Mutations in a nanobody designed against killer suppression protein HigA

The target was killer suppression protein HigA from Eubacteriales.

Target sequence: MYIIFKDKKLEKTCLNQRRLIQKLGPENGRKMIQRLDSLRAADSLGIMLEFRIGGCHLLKEDRKGTCGLFLEHPYRLIIEPVWDVEPEDISQVNYYEVTVIRVLEVIDYHGN

Starting nanobody sequence, numbered sequentially: EVQLVESGGGLVQAGGSLRLSCVASGITISLAYLAWYRQPPGNERDWVATINVDEIQYADSVKGRFTVSRDNAKNTLYLQMNSLEPEDTATYYCWDEENKIWGQGTLVTVSS

In silico complex, binder last:
Amino acid sequence: MYIIFKDKKLEKTCLNQRRLIQKLGPENGRKMIQRLDSLRAADSLGIMLEFRIGGCHLLKEDRKGTCGLFLEHPYRLIIEPVWDVEPEDISQVNYYEVTVIRVLEVIDYHGN
Amino acid sequence: EVQLVESGGGLVQAGGSLRLSCVASGITISLAYLAWYRQPPGNERDWVATINVDEIQYADSVKGRFTVSRDNAKNTLYLQMNSLEPEDTATYYCWDEENKIWGQGTLVTVSS
Repeated sequence: MYIIFKDKKLEKTCLNQRRLIQKLGPENGRKMIQRLDSLRAADSLGIMLEFRIGGCHLLKEDRKGTCGLFLEHPYRLIIEPVWDVEPEDISQVNYYEVTVIRVLEVIDYHGN
Repeated sequence: EVQLVESGGGLVQAGGSLRLSCVASGITISLAYLAWYRQPPGNERDWVATINVDEIQYADSVKGRFTVSRDNAKNTLYLQMNSLEPEDTATYYCWDEENKIWGQGTLVTVSS
């Protein structure tokens, strides 16, 4: 898929392996590289979700409409689909049509 | 409907071993993001281990002593606990990240 980033700072960090490792540490940096490679290789977000590549799953509640991928616990990579036209009902979308995603953030996700 | 049922808890002497089971229904365990958590008496739930398709991670406090495995035919997640210490005394819970479902818990007591 084609990957865009929430902002230029995040793009600069994610496009440089040394910066990723410096920012996230060696283990999270390596996993982040692996997740970005998997996202680039996948034909659609539907494929990522169906096969749970990198643990890709839909998020609920305050993060509804985004996806989480697992890094080293407790960290998550948060992404969202990029729509040509925003869907009226996010529960009725075809994720196999999503070929562009936006990287939003890496968060410290506690299992509460 | 997703359900998780833990078993195998009990009283064990320090240095001993125990194997916990988490039987799942309503999900396919080979595709699930599952975790073990534990709650020591009077404390918060702490992360123990996570399994995500082919990836397993452990908390530093249990590395080398605890092993996660699964039996896909029985739809069951295991936690093998070796070299148990009194500090391992807790109620152990199975957790499904995607569905936000806890099991009922199984009590492990490690006597000195």

All structures and changes in binding were predicted computationally, and none was confirmed by measurement.

Mutating the binder from E to Y at position 98, in CDR3, made predicted binding weaker. E98 had formed a salt bridge with target R52 and a backbone hydrogen bond to target K60. Tyrosine removed the charge and added bulk, but the design could not be placed reliably on the target, leaving the cause uncertain.

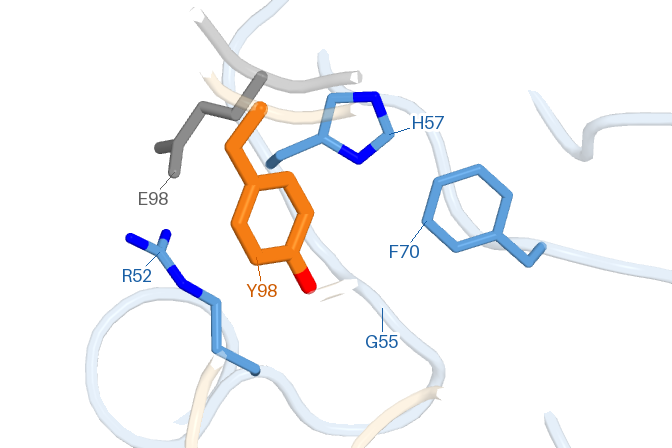
E to Y at position 98, with the old side chain in gray, the new one in orange, and target R52, G55, H57 and F70 in blue. In every panel, a dashed line is a polar contact in that particular model; the text goes by what most predictions agree on, which may be fewer bonds.

When Y to R at position 33 was introduced into CDR1, binding was predicted to weaken. Y33 had rested against target F70, and no dependable binding geometry emerged with arginine. A flexible, positively charged side chain was probably a poor substitute beside that nonpolar ring.

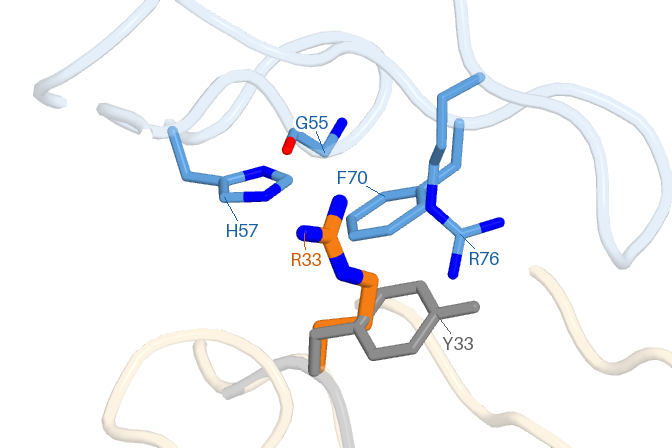
Y to R at position 33, overlaid on the parent pose, with target G55, H57, F70 and R76.

The predicted consequence of E to V at position 98 was little change in complex formation. The binder gave up its salt bridge with target R52 and its backbone hydrogen bond to K60, while valine lay against target H57. The new packing may have offset the lost polar contacts. The parent sequence was retained.

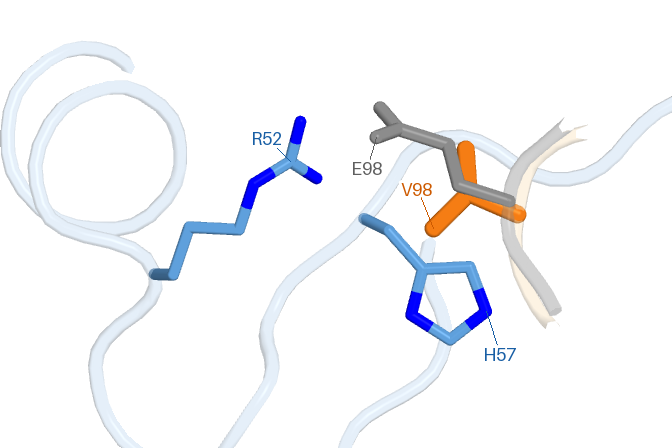
E to V at position 98, with target R52 and H57.

Computationally, the design carrying N to I at position 52, in CDR2, bound more favorably than the parent sequence. Both side chains touched target F70, but hydrophobic isoleucine presumably suited the ring better than a polar amide did. Binder Y33 also gained packing and a hydrogen bond with target R52, although binder E55 came close to the like-charged target E72. The mutation was carried forward.

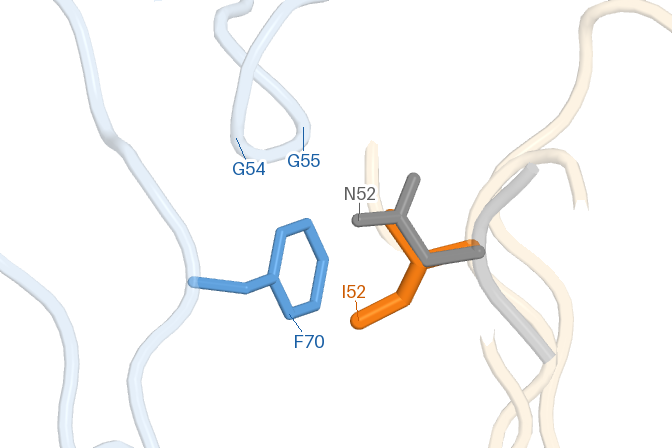
N to I at position 52, with target G54, G55 and F70.

Applied to this new parent sequence, E to T at position 97 in CDR3 was predicted to be detrimental. E97 had formed a salt bridge with target R76 and lain against target F70 and Y109. With threonine, the binder adopted a different pose in which this residue met target R52, suggesting that the glutamate had helped set the orientation.

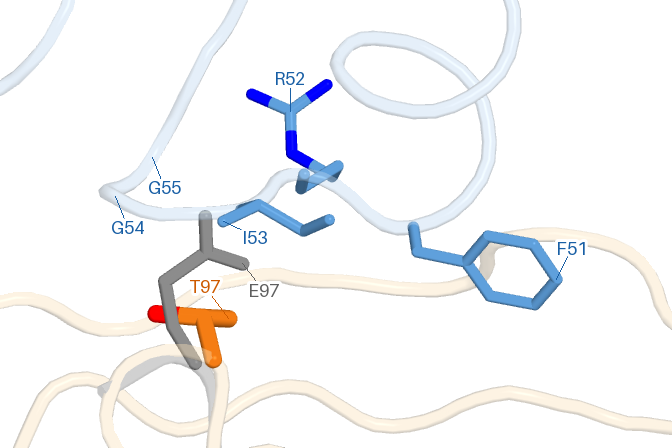
E to T at position 97, with the parent binder overlaid on the new pose beside target F51, R52, I53, G54 and G55.

Mutating V to Y at position 53, in CDR2, made predicted binding much weaker. Valine had only grazed target R52, yet the tyrosine design had no reliable placement. The site may have lacked room for a large aromatic ring.

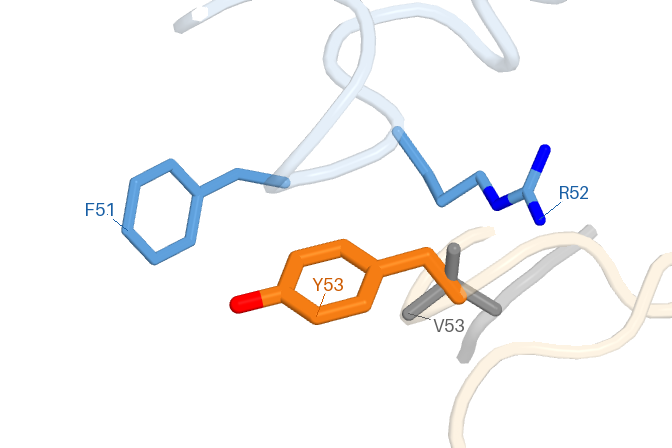
V to Y at position 53, with target F51 and R52.

When E to V at position 98 was introduced again, now alongside binder I52, predicted binding stayed about the same. Valine preserved the contact with target H57 but lost the salt bridge with R52, and binder Y33 lost its hydrogen bond to that arginine. New packing of binder V53 against target R52, and binder K100 against target Y109, may have compensated. The mutation was not kept.

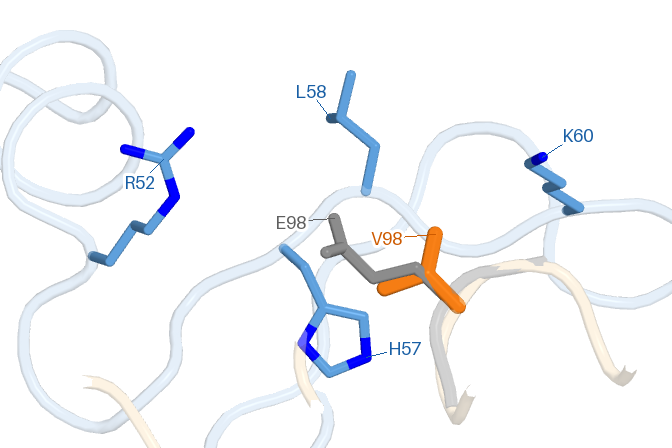
E to V at position 98, with target R52, H57, L58 and K60.

For N to G at position 99, in CDR3, the computed result was no appreciable difference in binding. Asparagine had hydrogen-bonded to target K60, whereas glycine made no persistent contact. That bond appeared to contribute little, and the parent sequence was unchanged.

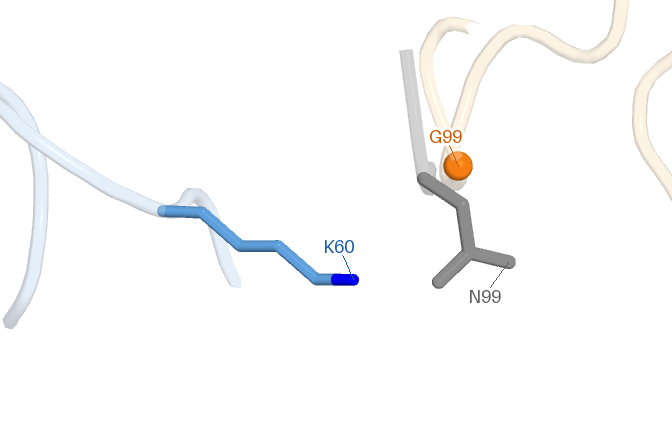
N to G at position 99, with target K60.

In the calculations, the design carrying E to K at position 97 bound far less favorably than the parent sequence. No trustworthy pose was obtained. Reversing the charge that had paired with target R76 would be expected to turn attraction into repulsion, which could explain why lysine fared worse than neutral threonine.

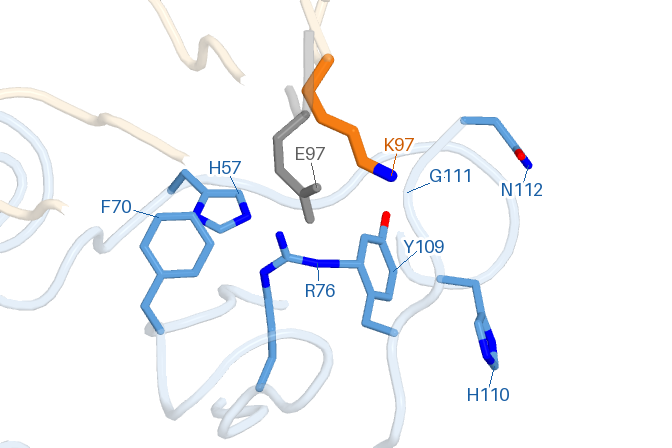
E to K at position 97, with target residues including H57, F70, R76 and Y109.

The mutation N to D at position 99 was predicted to be neutral for binding. The hydrogen bond to target K60 became a salt bridge, and binder V53 settled against target R52. Charge pairs must compete with solvation by water, and together with the glycine result this suggested that the link to K60 mattered little. Asparagine was retained.

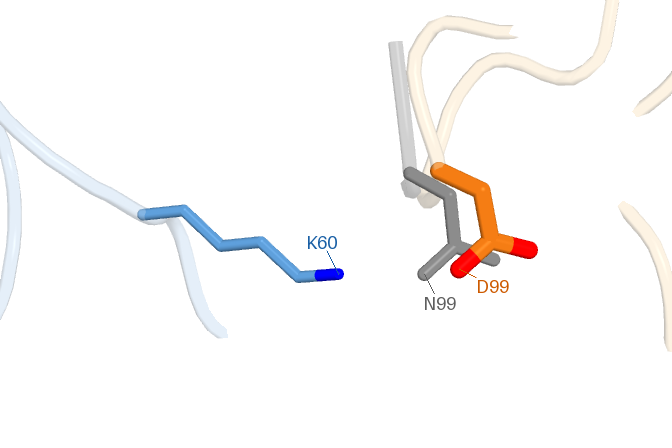
N to D at position 99, with target K60.

Mutating Y to L at position 33 made predicted binding much stronger. Tyrosine had contacted target R52, G55, H57 and F70, with hydrogen bonds to R52 and the G55 backbone. Leucine packed against the same residues without those bonds. Elsewhere, binder T50 reached target F70, binder E55 was no longer close to target E72, and binder N99 lost its bond to target K60. A smaller nonpolar side chain may have let the surfaces fit more closely than either tyrosine or arginine allowed. This design became the parent sequence.

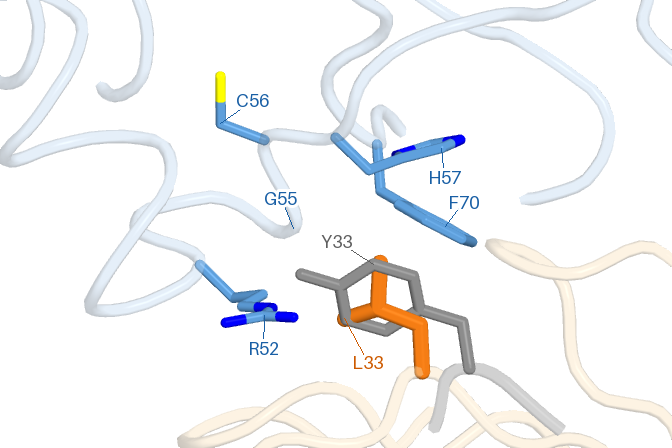
Y to L at position 33, with target R52, G55, C56, H57 and F70.

When E to T at position 98 was introduced, binding was predicted to weaken sharply. The pose shifted, and threonine merely brushed target D43 instead of engaging R52 and H57. Binder L33, Q57 and W95 lost their packing against target F70, E72 and G111, respectively. Loss of charge alone seemed an insufficient explanation, since similarly shaped valine had been tolerated in earlier parent sequences. The polar hydroxyl may have packed less well against target H57.

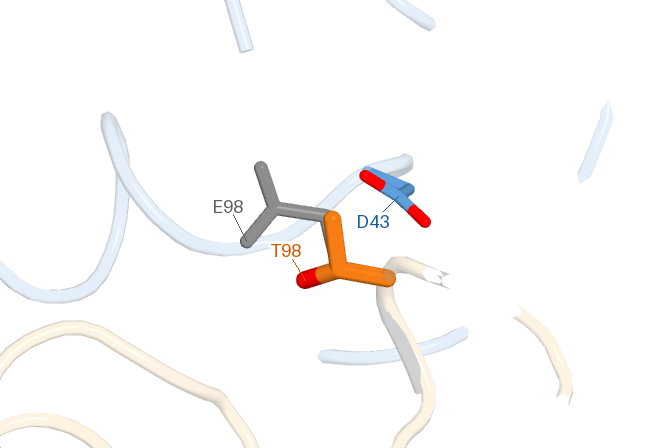
E to T at position 98, with the parent binder overlaid on the new pose beside target D43.

The predicted consequence of Q to I at position 57, in CDR2, was a loss of binding strength. Glutamine had hydrogen-bonded to the backbone of target L71 and H73 while resting on E72. Isoleucine, whose side chain cannot form such bonds, only skimmed target K31, L71 and E72. Binder W95 and E97 also lost some packing, and a regained backbone bond from binder E98 to target K60 apparently did not make up the difference.

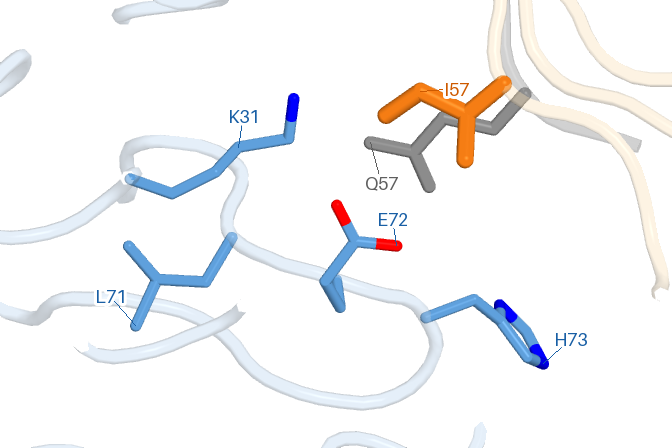
Q to I at position 57, with target K31, L71, E72 and H73.

Computationally, the design carrying E to Y at position 98 bound less favorably than the current parent sequence. Tyrosine lay against target H57 and L58 and made a backbone hydrogen bond to K60, but the salt bridge with target R52 was gone. Unlike compact valine, the ring seemed not to compensate for that loss, although the contacts did not show why.

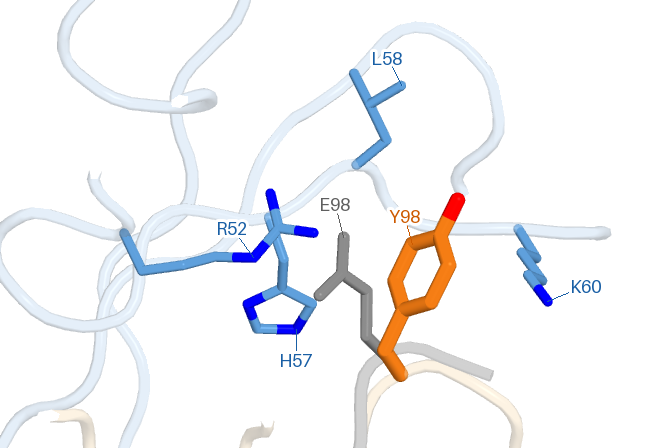
E to Y at position 98, with target R52, H57, L58 and K60.

The mutation L to I at position 33 was predicted to be neutral. Isoleucine covered the same target residues, R52, G55, H57 and F70. Binder L31 gained a backbone hydrogen bond to target R52, while binder Q57 and E97 lost some packing. The site appeared to accept either aliphatic isomer, and leucine was kept.

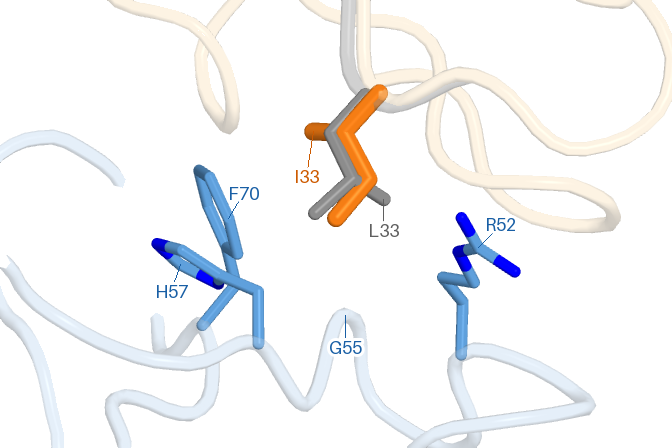
L to I at position 33, with target R52, G55, H57 and F70.

Mutating V to P at position 53 made predicted binding stronger. Valine had made only glancing contact with target F51 and R52, whereas proline sat against R52, and neighboring binder I52 gained contact with target G54. Proline restricts the backbone and may have held CDR2 in a shape that fitted this target loop. The mutation was carried forward.

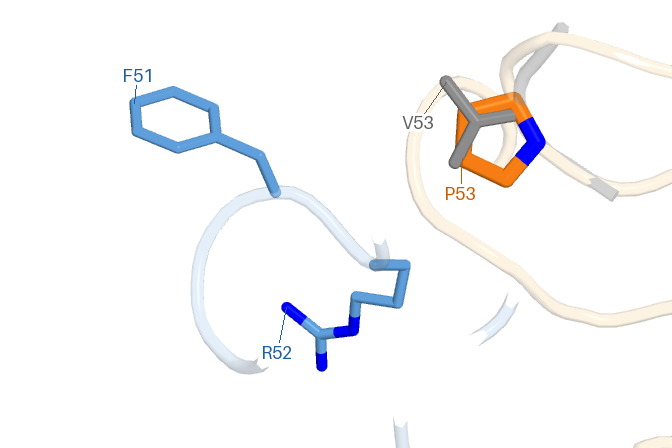
V to P at position 53, with target F51 and R52.

When I to V at position 29 was introduced into CDR1, predicted binding stayed about the same. Neither side chain touched the target consistently. Binder W95 and K100 gained contacts with target N112 without evident benefit, and the mutation was not adopted.

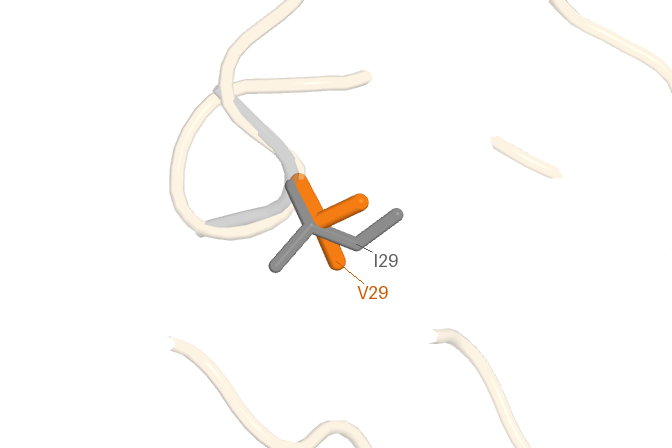
I to V at position 29, with no target residue near enough to be drawn.

For P to I at position 53, the computed result was a loss in binding. Isoleucine still met target R52, but binder I52 no longer lay against target G54 and G55. This supported the inference that proline helped by positioning its neighbor.

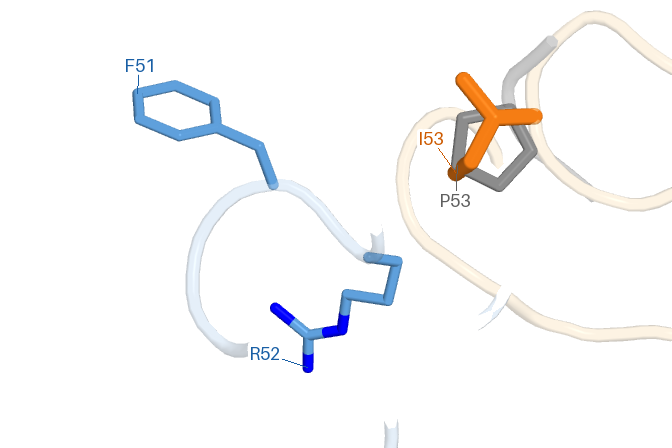
P to I at position 53, with target F51 and R52.

In the calculations, the design carrying T to S at position 28, in CDR1, bound comparably to the parent sequence. Neither residue made lasting contact with the target, so removing a methyl group presumably left the interface undisturbed. Threonine was retained.

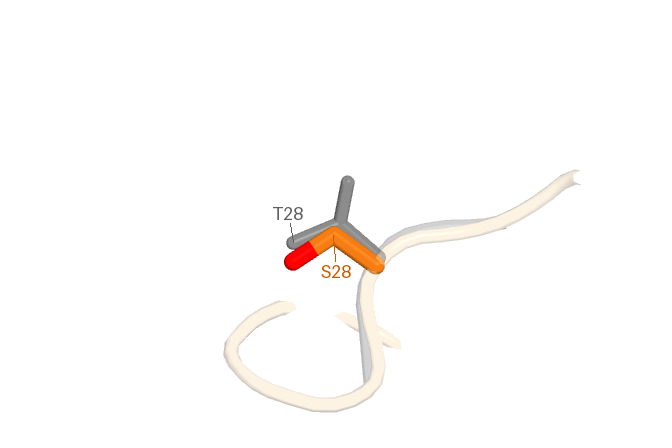
T to S at position 28, with no target residue near enough to be drawn.

The best design overall combined Y to L at position 33, N to I at position 52 and V to P at position 53. It was predicted to bind far better than the starting nanobody, and its interface was modelled with confidence.

Final sequence: EVQLVESGGGLVQAGGSLRLSCVASGITISLALLAWYRQPPGNERDWVATIIPDEIQYADSVKGRFTVSRDNAKNTLYLQMNSLEPEDTATYYCWDEENKIWGQGTLVTVSS

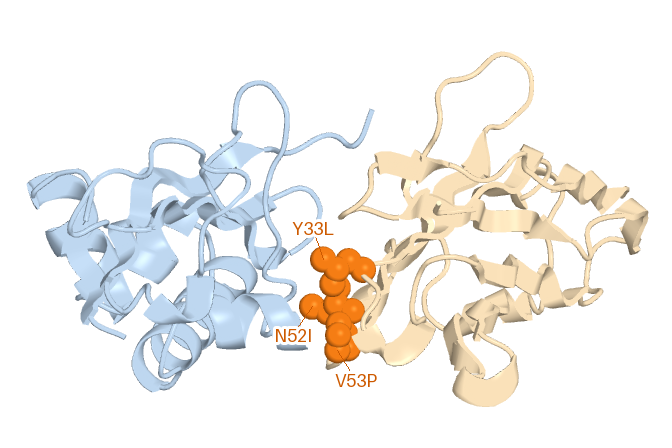
The final complex, with the target in pale blue, the binder in pale orange and the mutated side chains as orange spheres.

Taken together, the predictions favored compact nonpolar side chains against the target surface formed by R52, G54, G55, H57 and F70. On the binder, this meant leucine or isoleucine at position 33, isoleucine at 52 and proline at 53. Around that patch they favored binder E97, paired with target R76, and binder Q57, hydrogen-bonded to the backbone of target L71 and H73. Position 98 was suited by glutamate facing target R52 and H57, although valine did comparably in the earlier parent sequences. Binder E55 also paired with target K31 and R35, binder W47 lay against target H73, and binder K100 hydrogen-bonded to target Y109, but these positions were never mutated.

The predictions disfavored arginine or tyrosine at binder position 33, tyrosine or isoleucine in place of proline at 53, isoleucine at 57, threonine and especially lysine at 97, and tyrosine or threonine at 98. The mutations tried at positions 28, 29 and 99 offered no predicted advantage.